The starting design is a nanobody modeled against the ribonuclease VapC from the Terrabacteria group. All structures and effects on binding described here are computed, and none has been tested by experiment.

Target sequence: MTYLFDTDRAADWLNGRADARQLVTRLLPTGIAISAVSYAEIVEGILGGRDPAREEEGFQTFLRAIPVLGIDAAIARRTGELRLDLRRRGLGVNHRALDLFVAATALEHGLTLVTRNTRHYRDVPGLTLYQDA

Starting nanobody: QVKLEESGGGSVQAGGSLRLSCAASGHTSNTVVMGWFRQVPGKEREGVARIYISNSNTWYADSVRDRFTISQDNAKNTVYLQMNSLKLEDTAIYYCTLILFDFSNGGELTDVWGQGTQVTVSS

Folding the sequences together gives this model.
Amino acid sequence: MTYLFDTDRAADWLNGRADARQLVTRLLPTGIAISAVSYAEIVEGILGGRDPAREEEGFQTFLRAIPVLGIDAAIARRTGELRLDLRRRGLGVNHRALDLFVAATALEHGLTLVTRNTRHYRDVPGLTLYQDA
Amino acid sequence: QVKLEESGGGSVQAGGSLRLSCAASGHTSNTVVMGWFRQVPGKEREGVARIYISNSNTWYADSVRDRFTISQDNAKNTVYLQMNSLKLEDTAIYYCTLILFDFSNGGELTDVWGQGTQVTVSS
């Protein structure tokens, strides 16, 4: 695995956006995953959407190529360490609690995080963010 | 048209080993991922292992990590699953999968499935 897609980037592909399809074409050959946080957010969107059966089918196609990374004790411990480090630096943590699980998933697996919301993650030490070339 | 052929299944005692093979034939040039899913009758198929063809990056389900190893021989368009320390719970039909880009359809993903090969682990 090389890349971790955040919810926004995975949703862009599921919605058929041309830029997202080009991004997946470029990155999937080296390995893309999503976190359990993104899985939950996508399922919420599917079940609350206009055509859940069709949207679920699209998600299953995506998941055949793209695994879901669970939250184990190591990721949970890393999340706690990130929260403490950020708090000691005077930075907010409660408004982005789920994002810190995504960051911890990327850190524990050594992955580059792919997200549109790079500002939400720039203060996380050791996290590599994908730079669109 | 892409076809997949699995081999190497069979019966083995718990603690034993098997090696599955999956050979791809046809128009395989846009292949990005190959791997295995498995299915116990009456349950959903679950992912077991994946290999990303361009760089040999791998993924394993937690239940098989450190026991199973996926590898590739690009010259033969073949992937292998080495299954060690087999458990009763590994009994399933194992399906080879291949994922490719369909650039005629905007870069859509297309999956191809093998016929399946039975793996039976006994005590």

Residues are numbered sequentially along each chain, not by an antibody scheme. The binder's CDR2 lies across target M1, T2, P29 to G31 and P67, hydrogen bonding mostly to backbone. CDR1 contributes V32, against target L28 and P29. CDR3 covers a helical surface that includes target W13, T25 and L28, and forms two salt bridges, from E108 to target R21 and from D111 to target R64.

Each variant is compared with the reference, the best design up to that point. All substitutions are in the binder.

## Variant 1: G106->Y

G106->Y is predicted to weaken binding sharply. This CDR3 position only grazes target R21, as glycine or as tyrosine, while binder V32 loses its packing on target L28 and P29. The ring adds no useful contact and may disturb a loop shape that glycine allows.

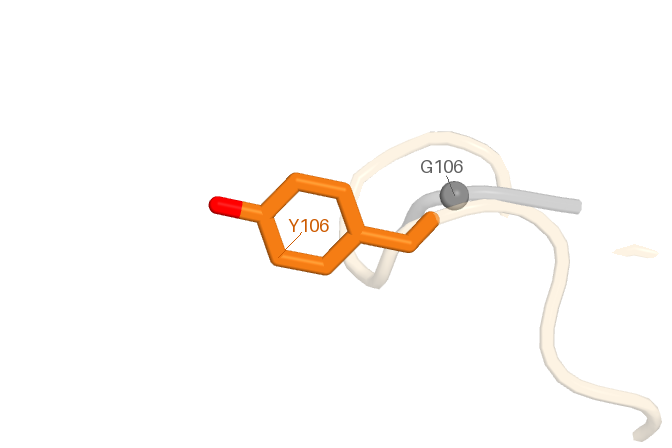
G106->Y, with no target residue near enough to draw; in the close-ups, old side chains are gray, new ones orange and target residues blue. Here and below, any dashes link polar atoms that lie close in one sampled model; the discussion ignores those that don't recur across predictions.

## Variant 2: Y52->Q + N55->Y

With Y52->Q + N55->Y in CDR2, computed binding falls steeply. Q52 keeps the hydrogen bond to the target A65 backbone, but Y55 takes over the old ring's packing on target M1, T30 and G31. The pose shifts, and binder positions 55 and 50 lose their hydrogen bonds to the backbone of target T30 and L63, respectively.

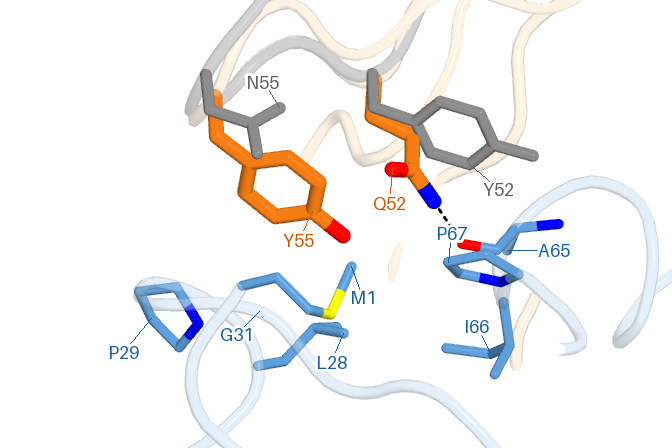
Y52->Q + N55->Y near target M1, G31, A65 and P67, with the old binder laid onto the new pose.

## Variant 3: S54->F + G106->S

S54->F + G106->S scores below the reference. F54 still rests on target P29 but no longer hydrogen bonds to its backbone. S106 gains a backbone hydrogen bond to target R21, yet the binder shifts and its R50 loses contact with target L63 and P67. The new bond apparently does not repay these losses.

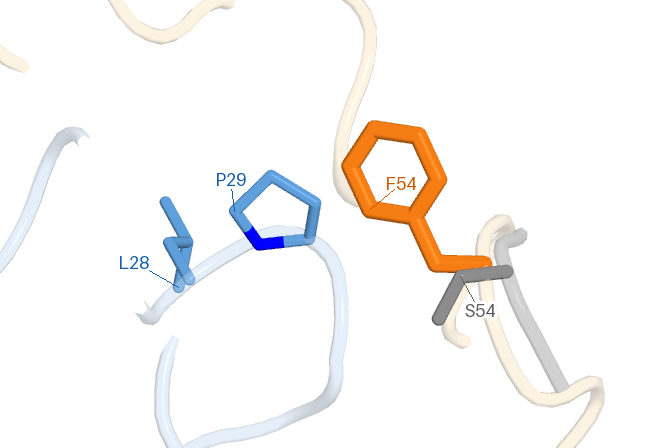
S54->F beside target L28 and P29, with the old binder laid onto the new pose.

## Variant 4: R50->F + L109->V

R50->F + L109->V comes out far behind in the prediction, with no reliable binding geometry. Phenylalanine cannot donate the hydrogen bond R50 makes to the target L63 backbone, and valine has less reach than L109, which lies against target W13 and L28. Either loss could matter.

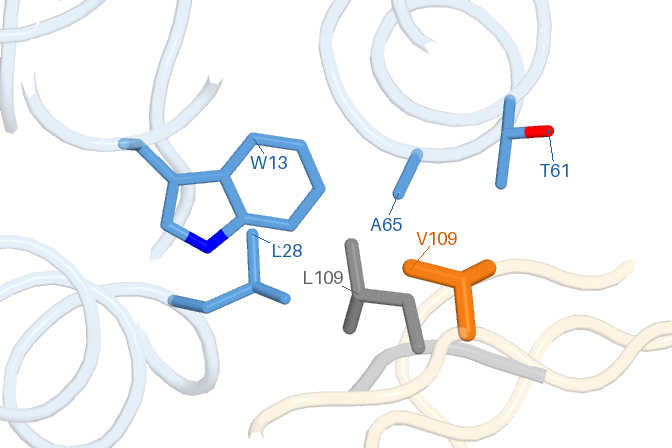
L109->V with target W13, L28, T61 and A65.

## Variant 5: W59->I + I99->Y

Computed binding drops a long way with W59->I + I99->Y, and the binder's placement becomes uncertain. In the reference, W59 covers target M1 and P67, and I99 fits against target R64 and A65. Shrinking one may leave a gap, while enlarging the other may crowd the helix.

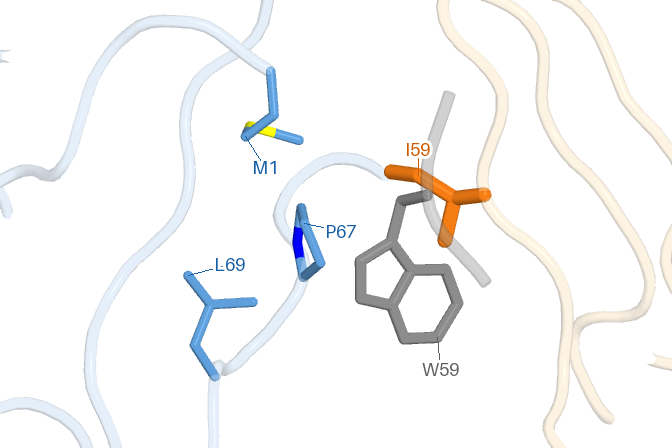
W59->I near target M1, P67 and L69.

## Variant 6: D111->E

D111->E is predicted to weaken binding greatly, leaving no dependable model of the complex. Glutamate keeps the charge with which D111 pairs with target R64, and adds just one methylene. The extra reach may fit poorly in this version of CDR3, but the contacts do not establish a cause.

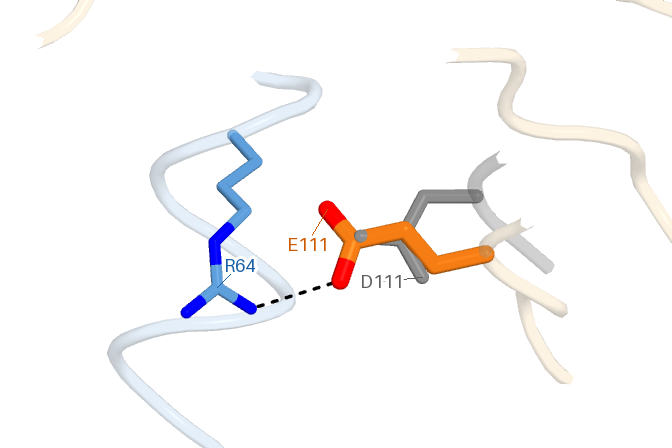
D111->E next to target R64.

## Variant 7: N55->F

N55->F leaves computed binding about level, and the reference stays. The hydrogen bond to the target T30 backbone gives way to ring packing on target T2, G31, I32, A33, P67 and L111. As the pose shifts, binder V32, R50 and Y52 each lose a contact, though Y52 gains others. Gains and losses seem to cancel.

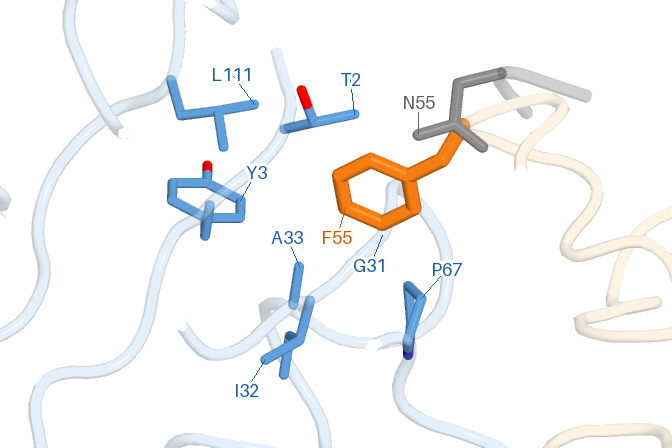
N55->F among target T2, G31, I32, P67 and L111, with the old binder laid onto the new pose.

## Variant 8: N57->Y + G106->R

N57->Y + G106->R comes out behind in the prediction. N57 in CDR2 hydrogen bonds to target T2 and the T30 backbone, whereas tyrosine only leans on target P67. R106 adds a backbone hydrogen bond to target R21, but probably offers too little in exchange.

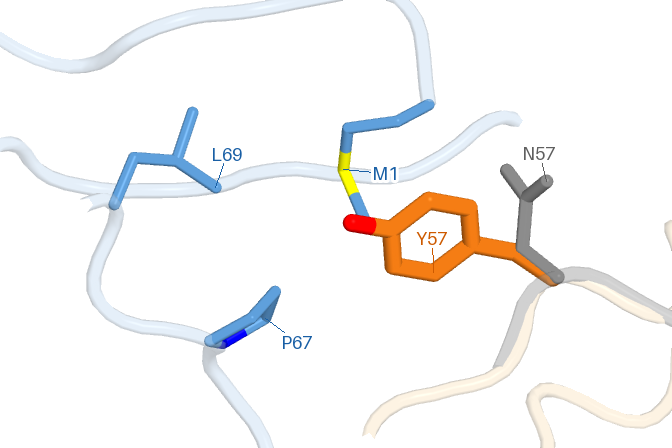
N57->Y near target M1, P67 and L69, with the old binder laid onto the new pose.

## Variant 9: R50->W

R50->W scores below the reference. Tryptophan packs on target A65 and P67 but lacks arginine's hydrogen bond to the L63 backbone. Binder Y52 and N55 also lose packing on target T30, suggesting that the broad ring unsettles the rest of CDR2.

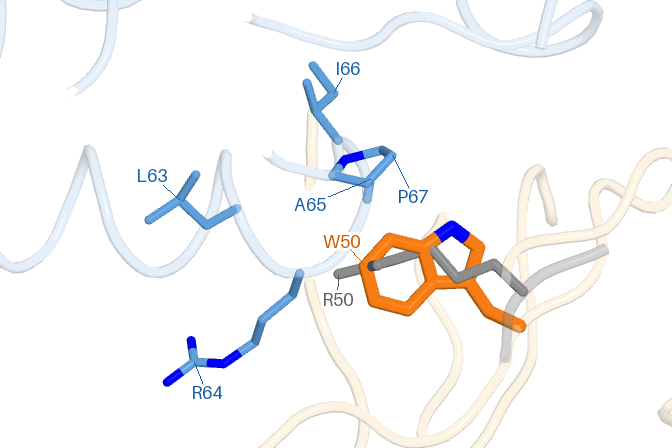
R50->W beside target residues L63 to P67.

## Variant 10: E108->Y + D111->N

E108->Y + D111->N is predicted to weaken binding severely, and no trustworthy pose emerges. Both acids become neutral, removing the charges that pair with target R21 and R64. Lost charge complementarity is a plausible cause, although the share of each position is unknown.

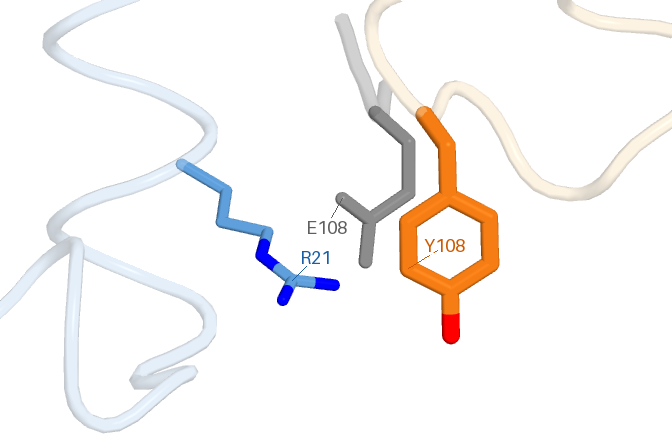
E108->Y near target R21, with the variant laid onto the reference pose.

## Variant 11: N57->R

For N57->R, computed binding goes far down and the docking is uncertain. The compact amide that bridges target T2 and T30 becomes a long, positive side chain, which probably cannot reproduce those close hydrogen bonds.

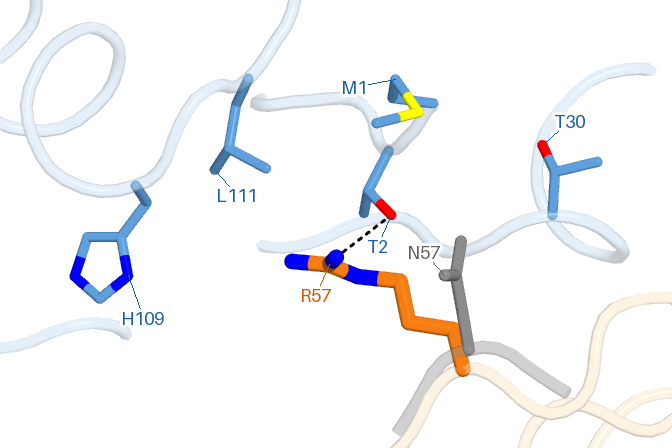
N57->R with target M1, T2, T30, H109 and L111.

## Variant 12: S54->G + G106->R

S54->G + G106->R scores below the reference. G54 hydrogen bonds to target P29 backbone to backbone, but serine's packing is gone, and binder F101 also loses contact with that proline. R106 finds no lasting partner. Thinner coverage of target P29 may contribute, as may the loss of glycine in CDR3.

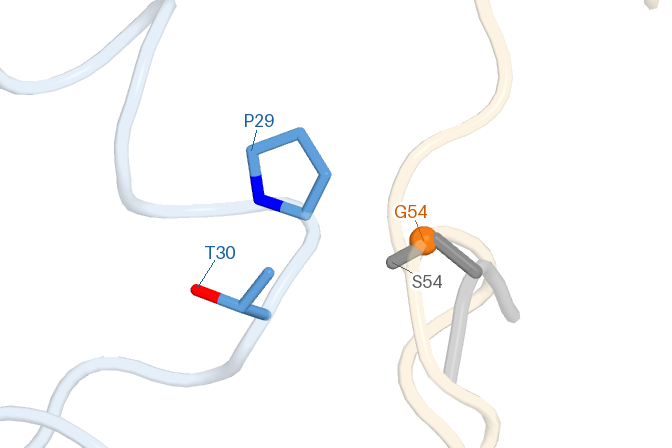
S54->G beside target P29 and T30.

## Variant 13: N57->F

N57->F lands well behind in the prediction. The ring packs on target M1 and P67 but cannot hydrogen bond to T2 or T30, and the pose shifts. Together with the tyrosine and arginine variants, this suggests that the site needs precise polar contacts more than bulk.

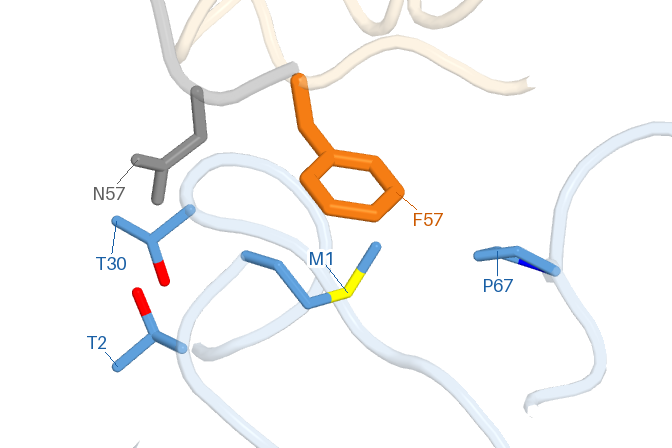
N57->F with target M1, T2, T30 and P67.

## Variant 14: F101->I + D111->E

F101->I + D111->E is predicted to strengthen binding and becomes the reference. F101 spans target V24, T25, L28 and P29, whereas isoleucine touches only T25. E111 keeps the salt bridge to target R64, and binder V33 gains packing on target L28, although binder S54 loses its hydrogen bond to target P29.

Since D111->E alone fares very poorly, F101->I makes the difference when glutamate is present. The smaller side chain may let CDR3 settle so that the longer acid fits. Isoleucine is never tried with aspartate.

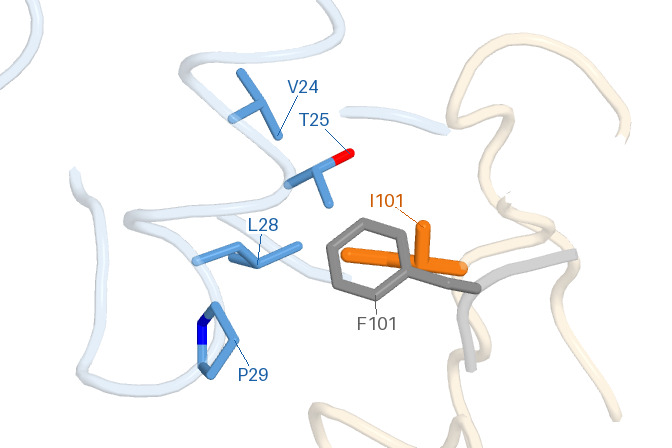
F101->I against target V24, T25, L28 and P29.

## Variant 15: N55->Q + N57->Q

Computed binding goes down with N55->Q + N57->Q. Position 55 packs on target T30 either way, but Q57 trades the hydrogen bonds to target T2 and T30 for one to the M1 backbone. The amide remains, so side-chain length appears to matter too.

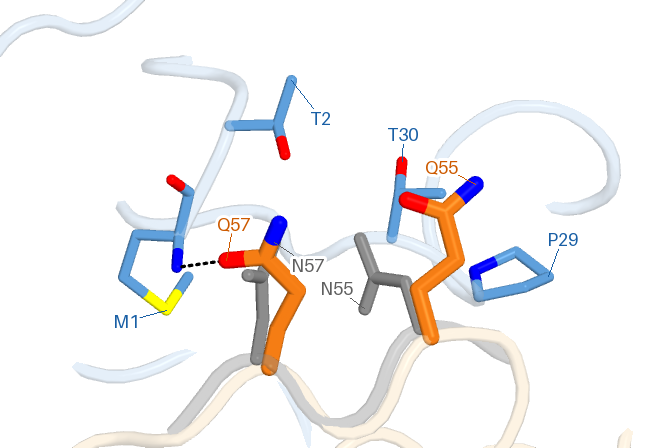
N55->Q + N57->Q near target M1, T2, P29 and T30.

## Variant 16: G107->E

G107->E scores above the reference and is carried forward. Glycine in this CDR3 position only skims the target, while glutamate packs on target R21, Q22 and T25 and hydrogen bonds to T25. Binder Y52 also gains contact with target L28. The side chain seems to fill unused space, and its charge may suit the nearby arginine, though no salt bridge is seen.

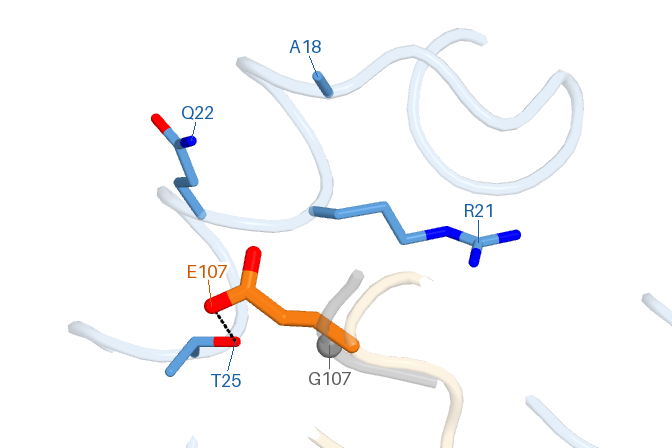
G107->E with target A18, R21, Q22 and T25.

## Variant 17: I101->F + L109->P

I101->F + L109->P comes out far behind in the prediction, without a convincing pose. It restores the unfavorable pairing of binder F101 with E111. It also replaces the leucine lying on target W13 and L28 with a short, backbone-constraining proline. Either change might be enough.

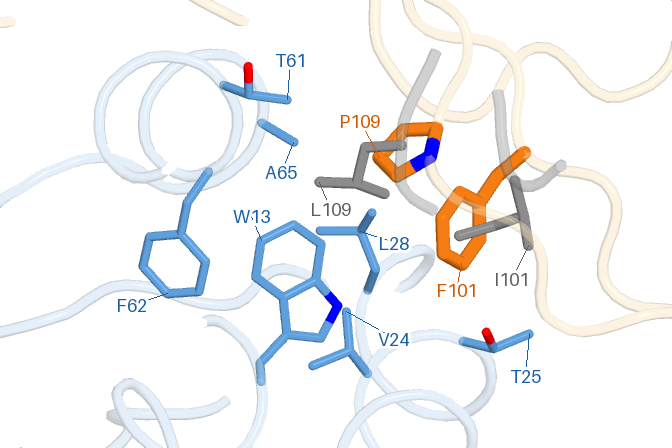
I101->F + L109->P near target W13, V24, T25, L28 and A65.

## Variant 18: R50->Y + T58->V

R50->Y + T58->V is predicted to strengthen binding, and both substitutions are kept. Y50 retains the hydrogen bond to the target L63 backbone, gives up one to the R64 backbone, and extends packing from P67 to R64 and A65. Tyrosine supplies both a ring and a hydroxyl donor, which may distinguish it from the residues tried here on the starting design. Position 58 only brushes target M1 before and after, but its contribution is not isolated.

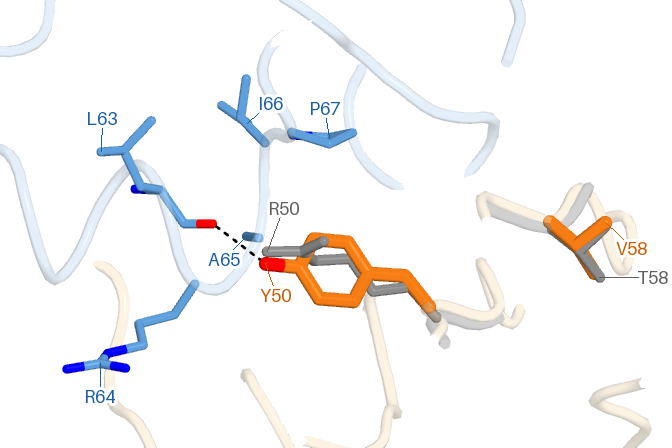
R50->Y + T58->V near target residues L63 to P67.

## The resulting design

The best design overall carries R50->Y + T58->V + F101->I + G107->E + D111->E. It scores far above the start, with a confidently predicted interface.

Final nanobody: QVKLEESGGGSVQAGGSLRLSCAASGHTSNTVVMGWFRQVPGKEREGVAYIYISNSNVWYADSVRDRFTISQDNAKNTVYLQMNSLKLEDTAIYYCTLILIDFSNGEELTEVWGQGTQVTVSS

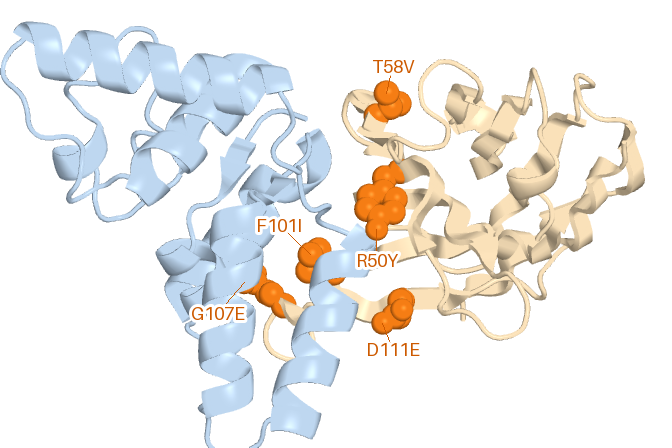
The final complex, with the target pale blue, the binder pale orange and side chains that differ from the start as orange spheres.

## What the target favors

Along the target's exposed backbone, the predictions favor well-placed hydrogen bonds from CDR2. Binder Y50 and Y52 combine ring packing with bonds to target L63 and A65. Binder N57 bridges target T2 and T30, and every variant replacing it falls behind. Position 55 is more tolerant, accepting phenylalanine with little net change.

On the helices, the predictions favor acids near the arginines and medium-sized aliphatic side chains over the nonpolar surface. Binder E107 lies beside target R21, and E111 pairs with target R64, a choice supported only alongside binder I101. Binder L109 covers target W13 and L28, while I99 meets target R64 and A65. These two, like binder S54 and W59, seem worth keeping, though they are only changed in pairs.

The changes to avoid, by these predictions, are larger residues at binder position 57, tryptophan at 50, replacing G106, neutralizing E108 and D111 together, and combining F101 with E111.